Scientist: Which surface of the target does the binder cover?

Colleague: A run of strands, their adjoining loops and one face of a helix on a HicB family antitoxin, from a type II toxin-antitoxin system of Bacteroidota. All structures and binding outcomes here are computed rather than measured, and may be mistaken.

Scientist: The target sequence is: MRKLRAIISKGPEDYGAWIEKFPGVYGAGETVAEAKKNLKEGLKLYVKHNEVPDWLKNKEYVVIYKYDSQSFLNYFKGIFTNAALERLSGINQRQINHYATGRKKPRPEQLKKLEIGIHKLAGELLAVEL

The starting minibinder, our first parent sequence, is: MKIKLSQREYSKLFRAALSDNPKAKKEAAEILREAYKYRRGDMPKELAEAIKRLLEILEKEEQ

The two are predicted to dock like this:
Amino acid sequence: MRKLRAIISKGPEDYGAWIEKFPGVYGAGETVAEAKKNLKEGLKLYVKHNEVPDWLKNKEYVVIYKYDSQSFLNYFKGIFTNAALERLSGINQRQINHYATGRKKPRPEQLKKLEIGIHKLAGELLAVEL
Amino acid sequence: MKIKLSQREYSKLFRAALSDNPKAKKEAAEILREAYKYRRGDMPKELAEAIKRLLEILEKEEQ
């Protein structure tokens, strides 16, 4: 299965989205969800009006989203509390809040702690039956 | 030139440039061409690359 890497980034007043190594498509919105929606619409328009490989035309791919920290934290705050993120990552809630507001930028080590924590949770969730 | 467009405004221009409306395509292309021509180091490189590619596509269609 082919992968499209969609990049989500916080700008001064909104969120931007584009596809790594696939220029010509750009999405944006006041929220991450809106930016993702508009990126998908842009890709749909691109495919409609240009010659593209069959796998892209037939949607034989998955989208991998790469977030900056602010975009990630704001998109997932309806799912994760800062306390939950602290439990998962070991990063204290005050620092998580500073990352969410853009007051501070996490170092790569902090981003890795967040990623490891959420991937560990995903693995545990896959083992759940109800 | 001091054009300050938000990411949302660029997103709308991209969709217009890819639309079936010839007037909207032309107007969006003109704005994007000017923004690219007078860009400064503060335009994110990924946005600049996306604009450049889109303009190349549109120029090819005009031929």

Each round is compared with the parent sequence, the best design so far. What do the binder substitutions p.Arg15Ile, p.Leu18Val and p.Arg53Leu do?

Colleague: They come out behind in the prediction. Helices 1 and 3 each trade an arginine for a hydrophobic residue, but neither design docks reliably, so contacts offer no explanation.

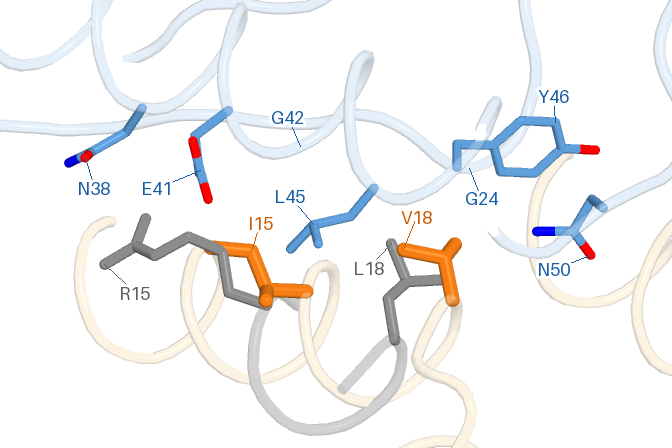
Binder p.Leu18Val and p.Arg15Ile near target Asn38, Glu41 and Leu45, with old side chains gray, new ones orange and target residues blue. These views use one predicted model apiece and draw its polar contacts as dashes; the text counts only contacts that most of the models share.

Scientist: What about p.Ala50Gln, in helix 3?

Colleague: Predicted binding is about unchanged. Glutamine reaches target Trp18 and hydrogen-bonds to the target's Gly24 backbone, but the parent sequence, with no dependable pose to compare, stays.

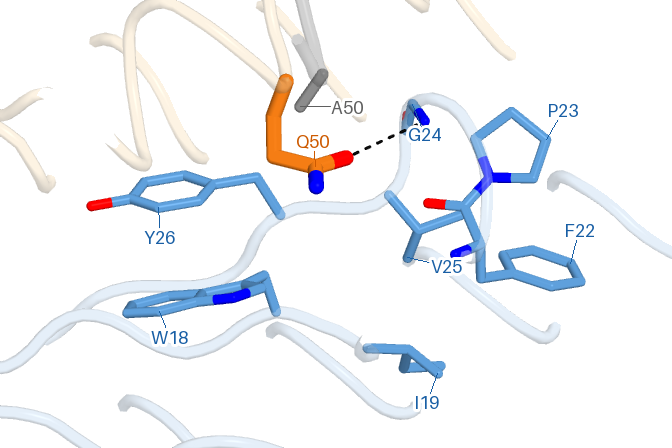
Binder p.Ala50Gln beside target Trp18 and Gly24.

Scientist: And p.Gln7Ile with p.Phe14Met, in helix 1?

Colleague: This is a far better predicted binder, and becomes the parent sequence. A credible pose emerges, with Ile7 against target Asp14 and Ala28, and Met14 against target Val25 and Tyr26. Aliphatic side chains may suit these strands, though neither substitution is isolated.

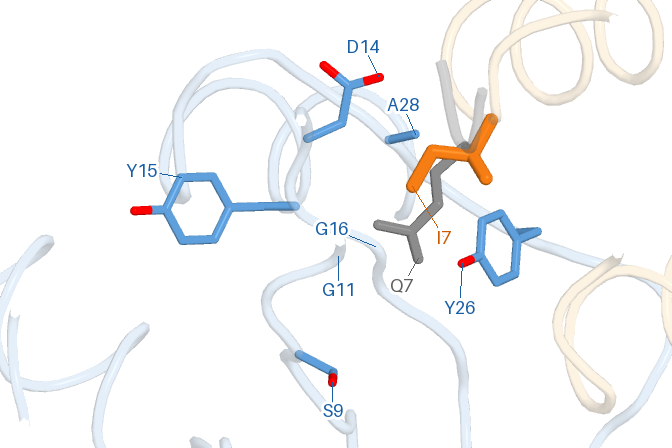
Binder p.Gln7Ile near target Asp14, Tyr26 and Ala28.

Scientist: How do p.Met14Trp and p.Glu49Ile fare?

Colleague: They fall far behind in the prediction, and the pose becomes uncertain. Tryptophan may be too bulky where methionine meets target Val25 and Tyr26. Binder Glu49 only grazes target Pro23, but its replacement could also contribute.

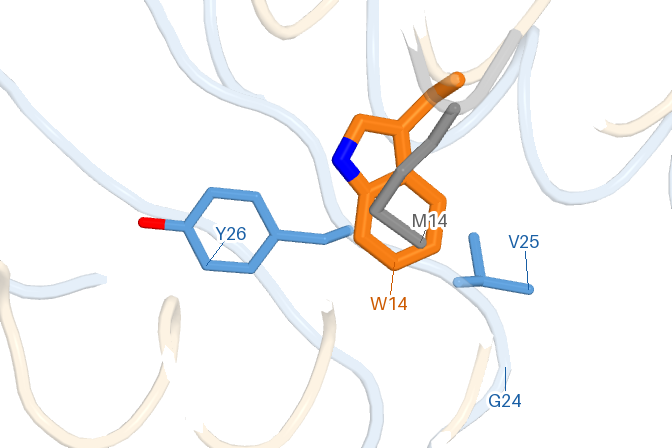
Binder p.Met14Trp beside target Gly24, Val25 and Tyr26.

Scientist: What about p.Glu46Phe, p.Leu47Trp and p.Ala50Val?

Colleague: They are predicted to weaken binding greatly, leaving no reliable placement. The original helix 3 residues rest on target Trp18, Tyr26 and Gly24 respectively, so enlarging all three may crowd that surface.

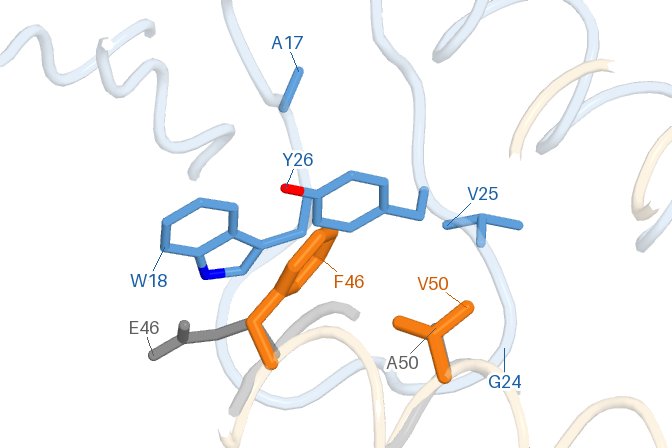
Binder p.Ala50Val and p.Glu46Phe, overlaid on the parent pose, near target Trp18 and Gly24.

Scientist: And p.Ile7Pro, p.Arg15Asn and p.Glu46His?

Colleague: That variant is inferior by the score. Binder Arg15 lies along target Asn38, Glu41, Gly42 and Leu45, whereas the shorter asparagine reaches only Leu45. Proline merely brushes isoleucine's partners, and binder Arg8 swaps its salt bridge with target Asp14 for one with Glu34. Histidine still meets target Trp18, so the cost may lie in helix 1.

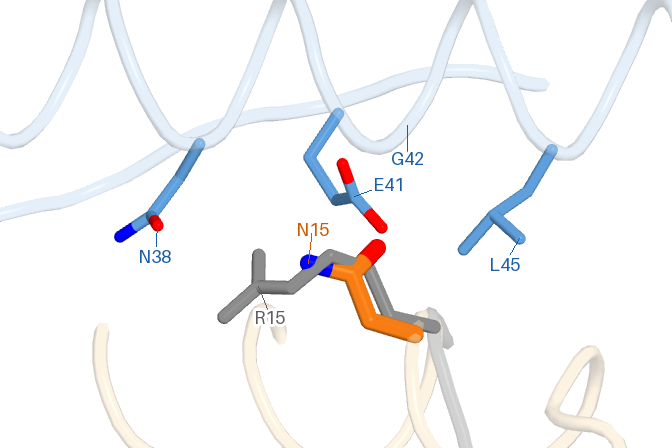
Binder p.Arg15Asn with target Asn38, Glu41, Gly42 and Leu45.

Scientist: What comes of p.Leu18Phe, p.Glu46Lys and p.Leu47Ser?

Colleague: A much poorer predicted binder, with no trustworthy pose. In the parent sequence, Leu18 touches target Leu45 and His49, Glu46 meets target Trp18, and Leu47 covers target Tyr26. Added bulk, reversed charge or lost hydrophobic cover could each be responsible.

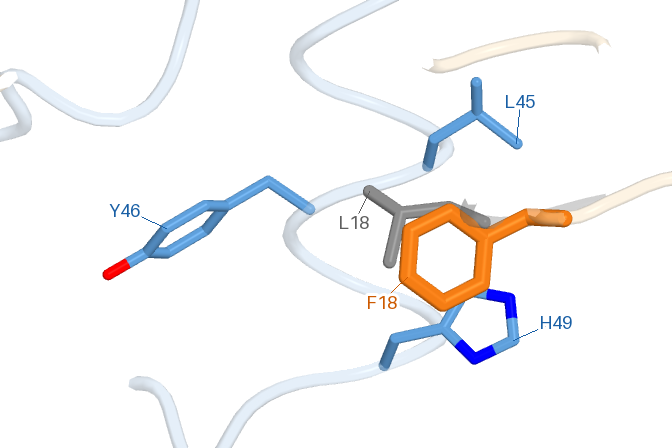
Binder p.Leu18Phe near target Leu45, Tyr46 and His49.

Scientist: And p.Glu46His alone?

Colleague: It comes out about level in the prediction and is not kept. Histidine retains contact with target Trp18 and adds a hydrogen bond to it, while contacts around target His49 reshuffle. This suggests the earlier loss came from the substitutions at binder positions 7 or 15.

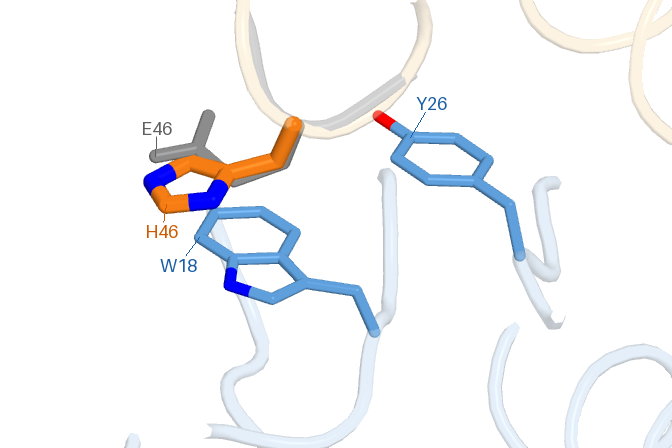
Binder p.Glu46His beside target Trp18 and Tyr26.

Scientist: What does p.Arg53Met do, in helix 3?

Colleague: It is predicted to weaken binding sharply. Arginine lies against target Pro23 and Gly24, and with methionine the binder has no dependable placement. Those contacts alone do not explain so large a drop.

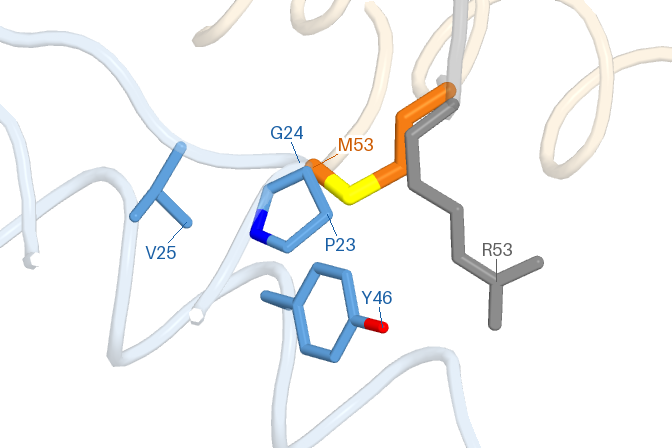
Binder p.Arg53Met, overlaid on the parent pose, near target Pro23 and Gly24.

Scientist: How about p.Arg8Thr with p.Arg53Asn?

Colleague: The pair comes out behind in the prediction. Binder Arg8 forms salt bridges with target Asp14 and Glu30, while neutral threonine hydrogen-bonds to that aspartate and loses the glutamate. Binder Asn53 scarcely reaches target Pro23 and Gly24. Both charge and reach may matter.

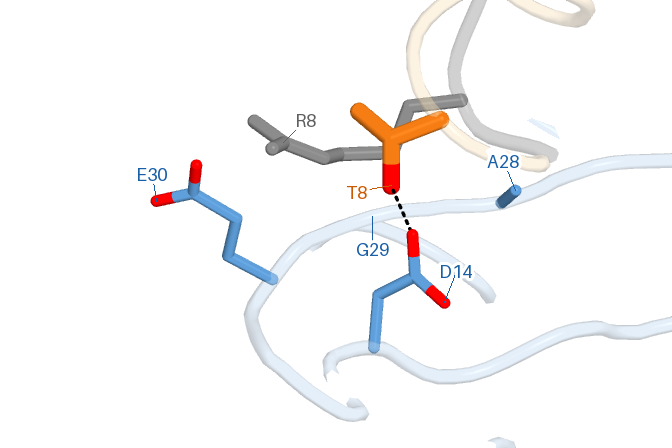
Binder p.Arg8Thr near target Asp14, Gly29 and Glu30.

Scientist: And p.Leu47Val?

Colleague: It is roughly equal by the score, so the parent sequence stays. Valine sits on target Tyr26 as leucine does, suggesting that a smaller aliphatic residue suffices, although binder Ser11 loses a hydrogen bond to that tyrosine's backbone.

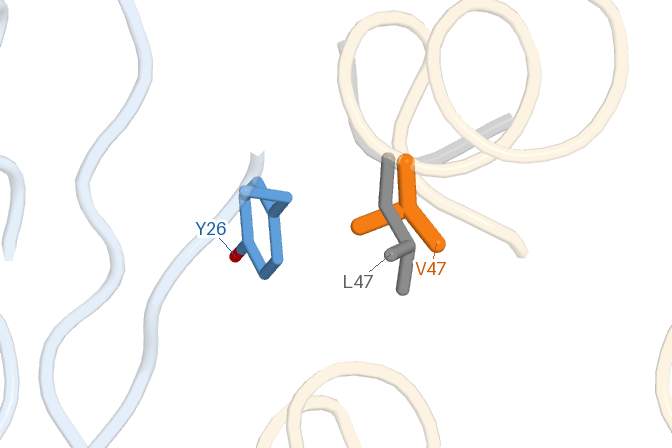
Binder p.Leu47Val beside target Tyr26.

Scientist: What of a round combining p.Leu47Tyr, p.Glu49Tyr and p.Ala50Asn?

Colleague: The result is far inferior by the score and cannot be placed with confidence. Larger residues may disrupt the fit of binder Leu47 on target Tyr26 and binder Ala50 on target Gly24, but the three effects cannot be separated.

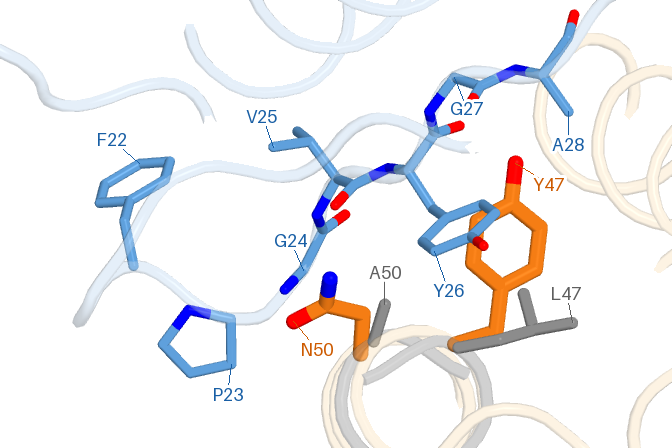
Binder p.Ala50Asn and p.Leu47Tyr, overlaid on the parent pose, near target Gly24 and Tyr26.

Scientist: And p.Glu46His, p.Ala50Gln and p.Ile57Leu together?

Colleague: They come out ahead in the prediction, and all enter the parent sequence. Histidine keeps target Trp18 and adds packing and a hydrogen bond with target Tyr26. Where alanine simply touches target Gly24, glutamine hydrogen-bonds to the backbone of target Ile19 and Gly24. Leucine sits more loosely than isoleucine on target Tyr46 and Asn50. The new hydrogen bonds plausibly help, yet histidine alone changes little, as does glutamine in the starting design, so credit belongs to the combination.

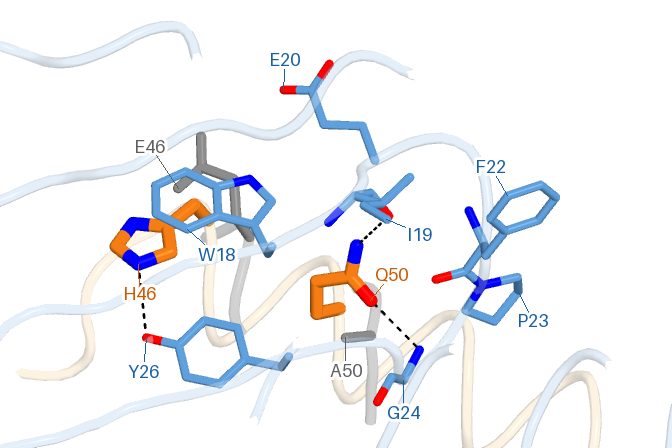
Binder p.Ala50Gln and p.Glu46His with target Trp18, Ile19, Gly24 and Tyr26.

Scientist: What does p.Arg8Gln do?

Colleague: It makes a poorer predicted binder. Glutamine hydrogen-bonds to target Asp14 and still touches target Ala28 and Gly29, but arginine's salt bridges to target Asp14 and Glu30 vanish. As with threonine, this acidic patch seems to prefer a positive charge.

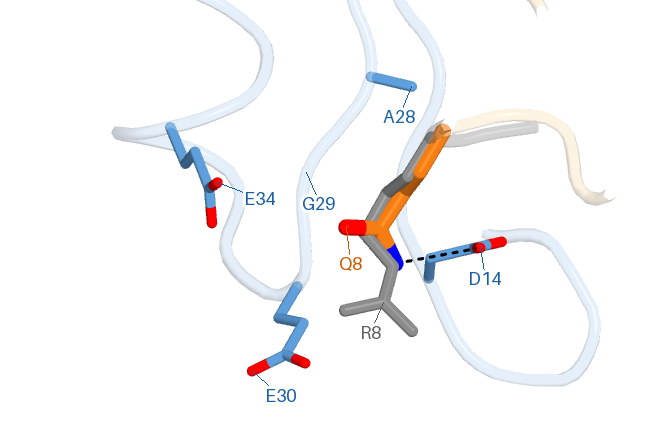
Binder p.Arg8Gln near target Asp14, Ala28 and Glu30.

Scientist: And p.Arg53Met on the current parent sequence?

Colleague: Here it is predicted to strengthen binding, and is carried forward. Methionine gives up arginine's hydrogen bonds to the backbone of target Glu20 and Lys21 but stays on target Pro23, while binder Gln50 gains a bond to the target's Val25 backbone. Perhaps the revised helix 3 is now anchored well enough to benefit from a substitution that was previously very costly.

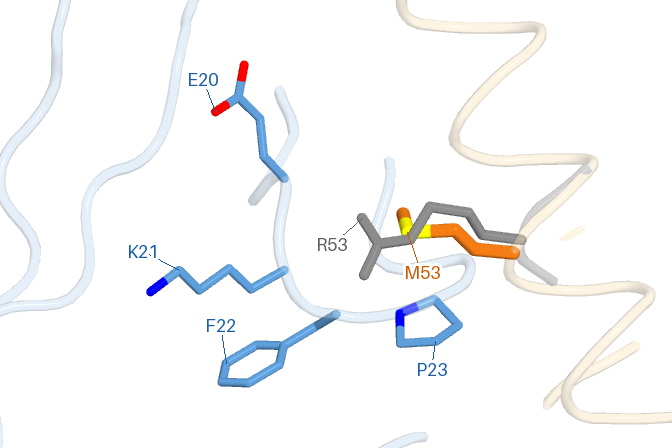
Binder p.Arg53Met beside target Glu20, Lys21 and Pro23.

Scientist: How do p.Met14Asn and p.His46Met fare?

Colleague: They are inferior by the score, and the pose changes. Asparagine trades methionine's packing on target Gly24 and Tyr26 for hydrogen bonds to the backbone of target Tyr26 and Ala28. Binder Met46 keeps target Trp18 but loses histidine's bond to target Tyr26. The new polar contacts apparently do not compensate.

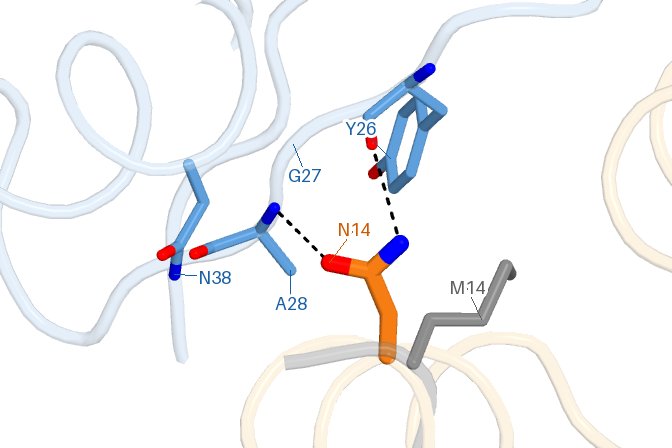
Binder p.Met14Asn, with the old binder overlaid on the new pose, near target Tyr26 and Ala28.

Scientist: What about p.Ile7Glu, p.Leu18Ser and p.His46Ile?

Colleague: The prediction is about even, and none is kept. Binder Ile46 still meets target Trp18 but lacks the hydrogen bond to target Tyr26, while binder Glu7 gains one. Serine exchanges leucine's contacts with target Gly24 and Tyr46 for target Leu45 and His49, and binder Asp20 gains a salt bridge to target Lys48. Gains and losses may cancel.

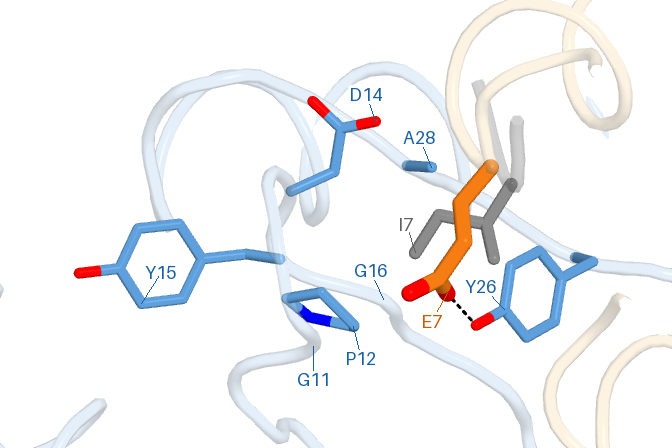
Binder p.Ile7Glu near target Asp14, Tyr26 and Ala28.

Scientist: And p.Ser19Met, p.Leu54Phe and p.Leu57Phe?

Colleague: They come out far behind in the prediction. Both phenylalanines retain the leucines' contacts around target Pro23, and methionine, in a binder loop, meets target Leu45 more fully than serine. Binder Gln50 loses its bond to target Val25, which may reflect crowding, though the contacts hardly explain the size of the loss.

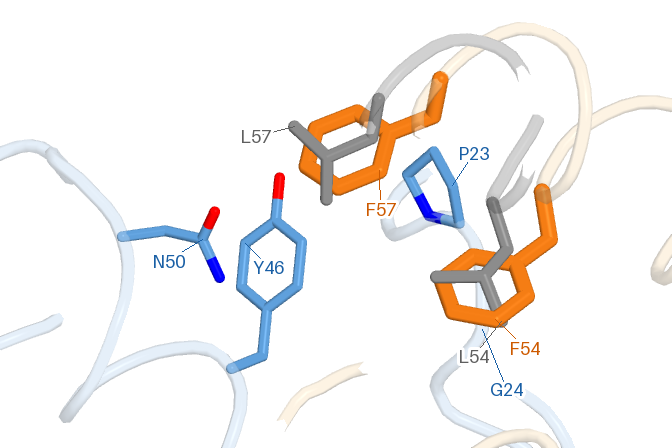
Binder p.Leu57Phe and p.Leu54Phe near target Pro23, Gly24 and Tyr46.

Scientist: Which design is best overall?

Colleague: The one carrying p.Gln7Ile, p.Phe14Met, p.Glu46His, p.Ala50Gln, p.Arg53Met and p.Ile57Leu, a far better predicted binder than the start, with a confidently modelled interface. Its sequence is: MKIKLSIREYSKLMRAALSDNPKAKKEAAEILREAYKYRRGDMPKHLAEQIKMLLELLEKEEQ

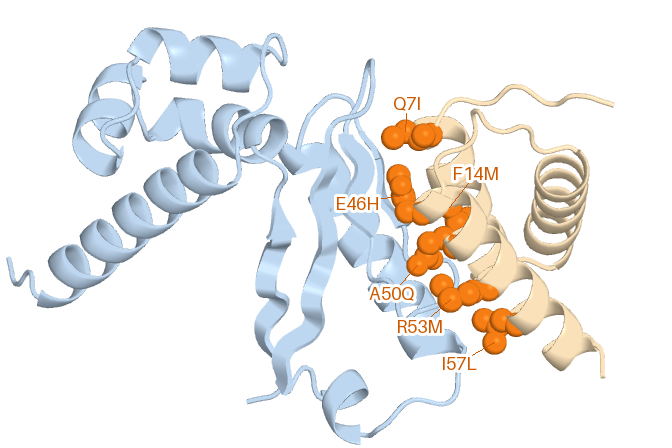
The final complex, with the target pale blue, the binder pale orange and side chains that differ from the start as orange spheres.

Scientist: So what does this target want from a binder?

Colleague: On helix 1, the predictions favor a positive Arg8 by target Asp14 and Glu30, a flexible, hydrophobic Met14 on target Tyr26, and probably a long Arg15 along the target helix. Isoleucine suits binder position 7, though glutamate is tolerated in one combination. Binder Ser11, never varied, hydrogen-bonds to the target's strand backbone.

On helix 3, they favor His46 against target Trp18 and Tyr26, a modest aliphatic residue at 47, and Gln50 bonding to the target's loop backbone. Binder Met53, Leu54 and Leu57 surround target Pro23, with methionine favored only once binder His46, Gln50 and Leu57 are present.

They argue against neutralizing binder Arg8 or adding bulky aromatics. Every round introducing phenylalanine, tyrosine or tryptophan falls far behind in the prediction, although each involves several substitutions at once.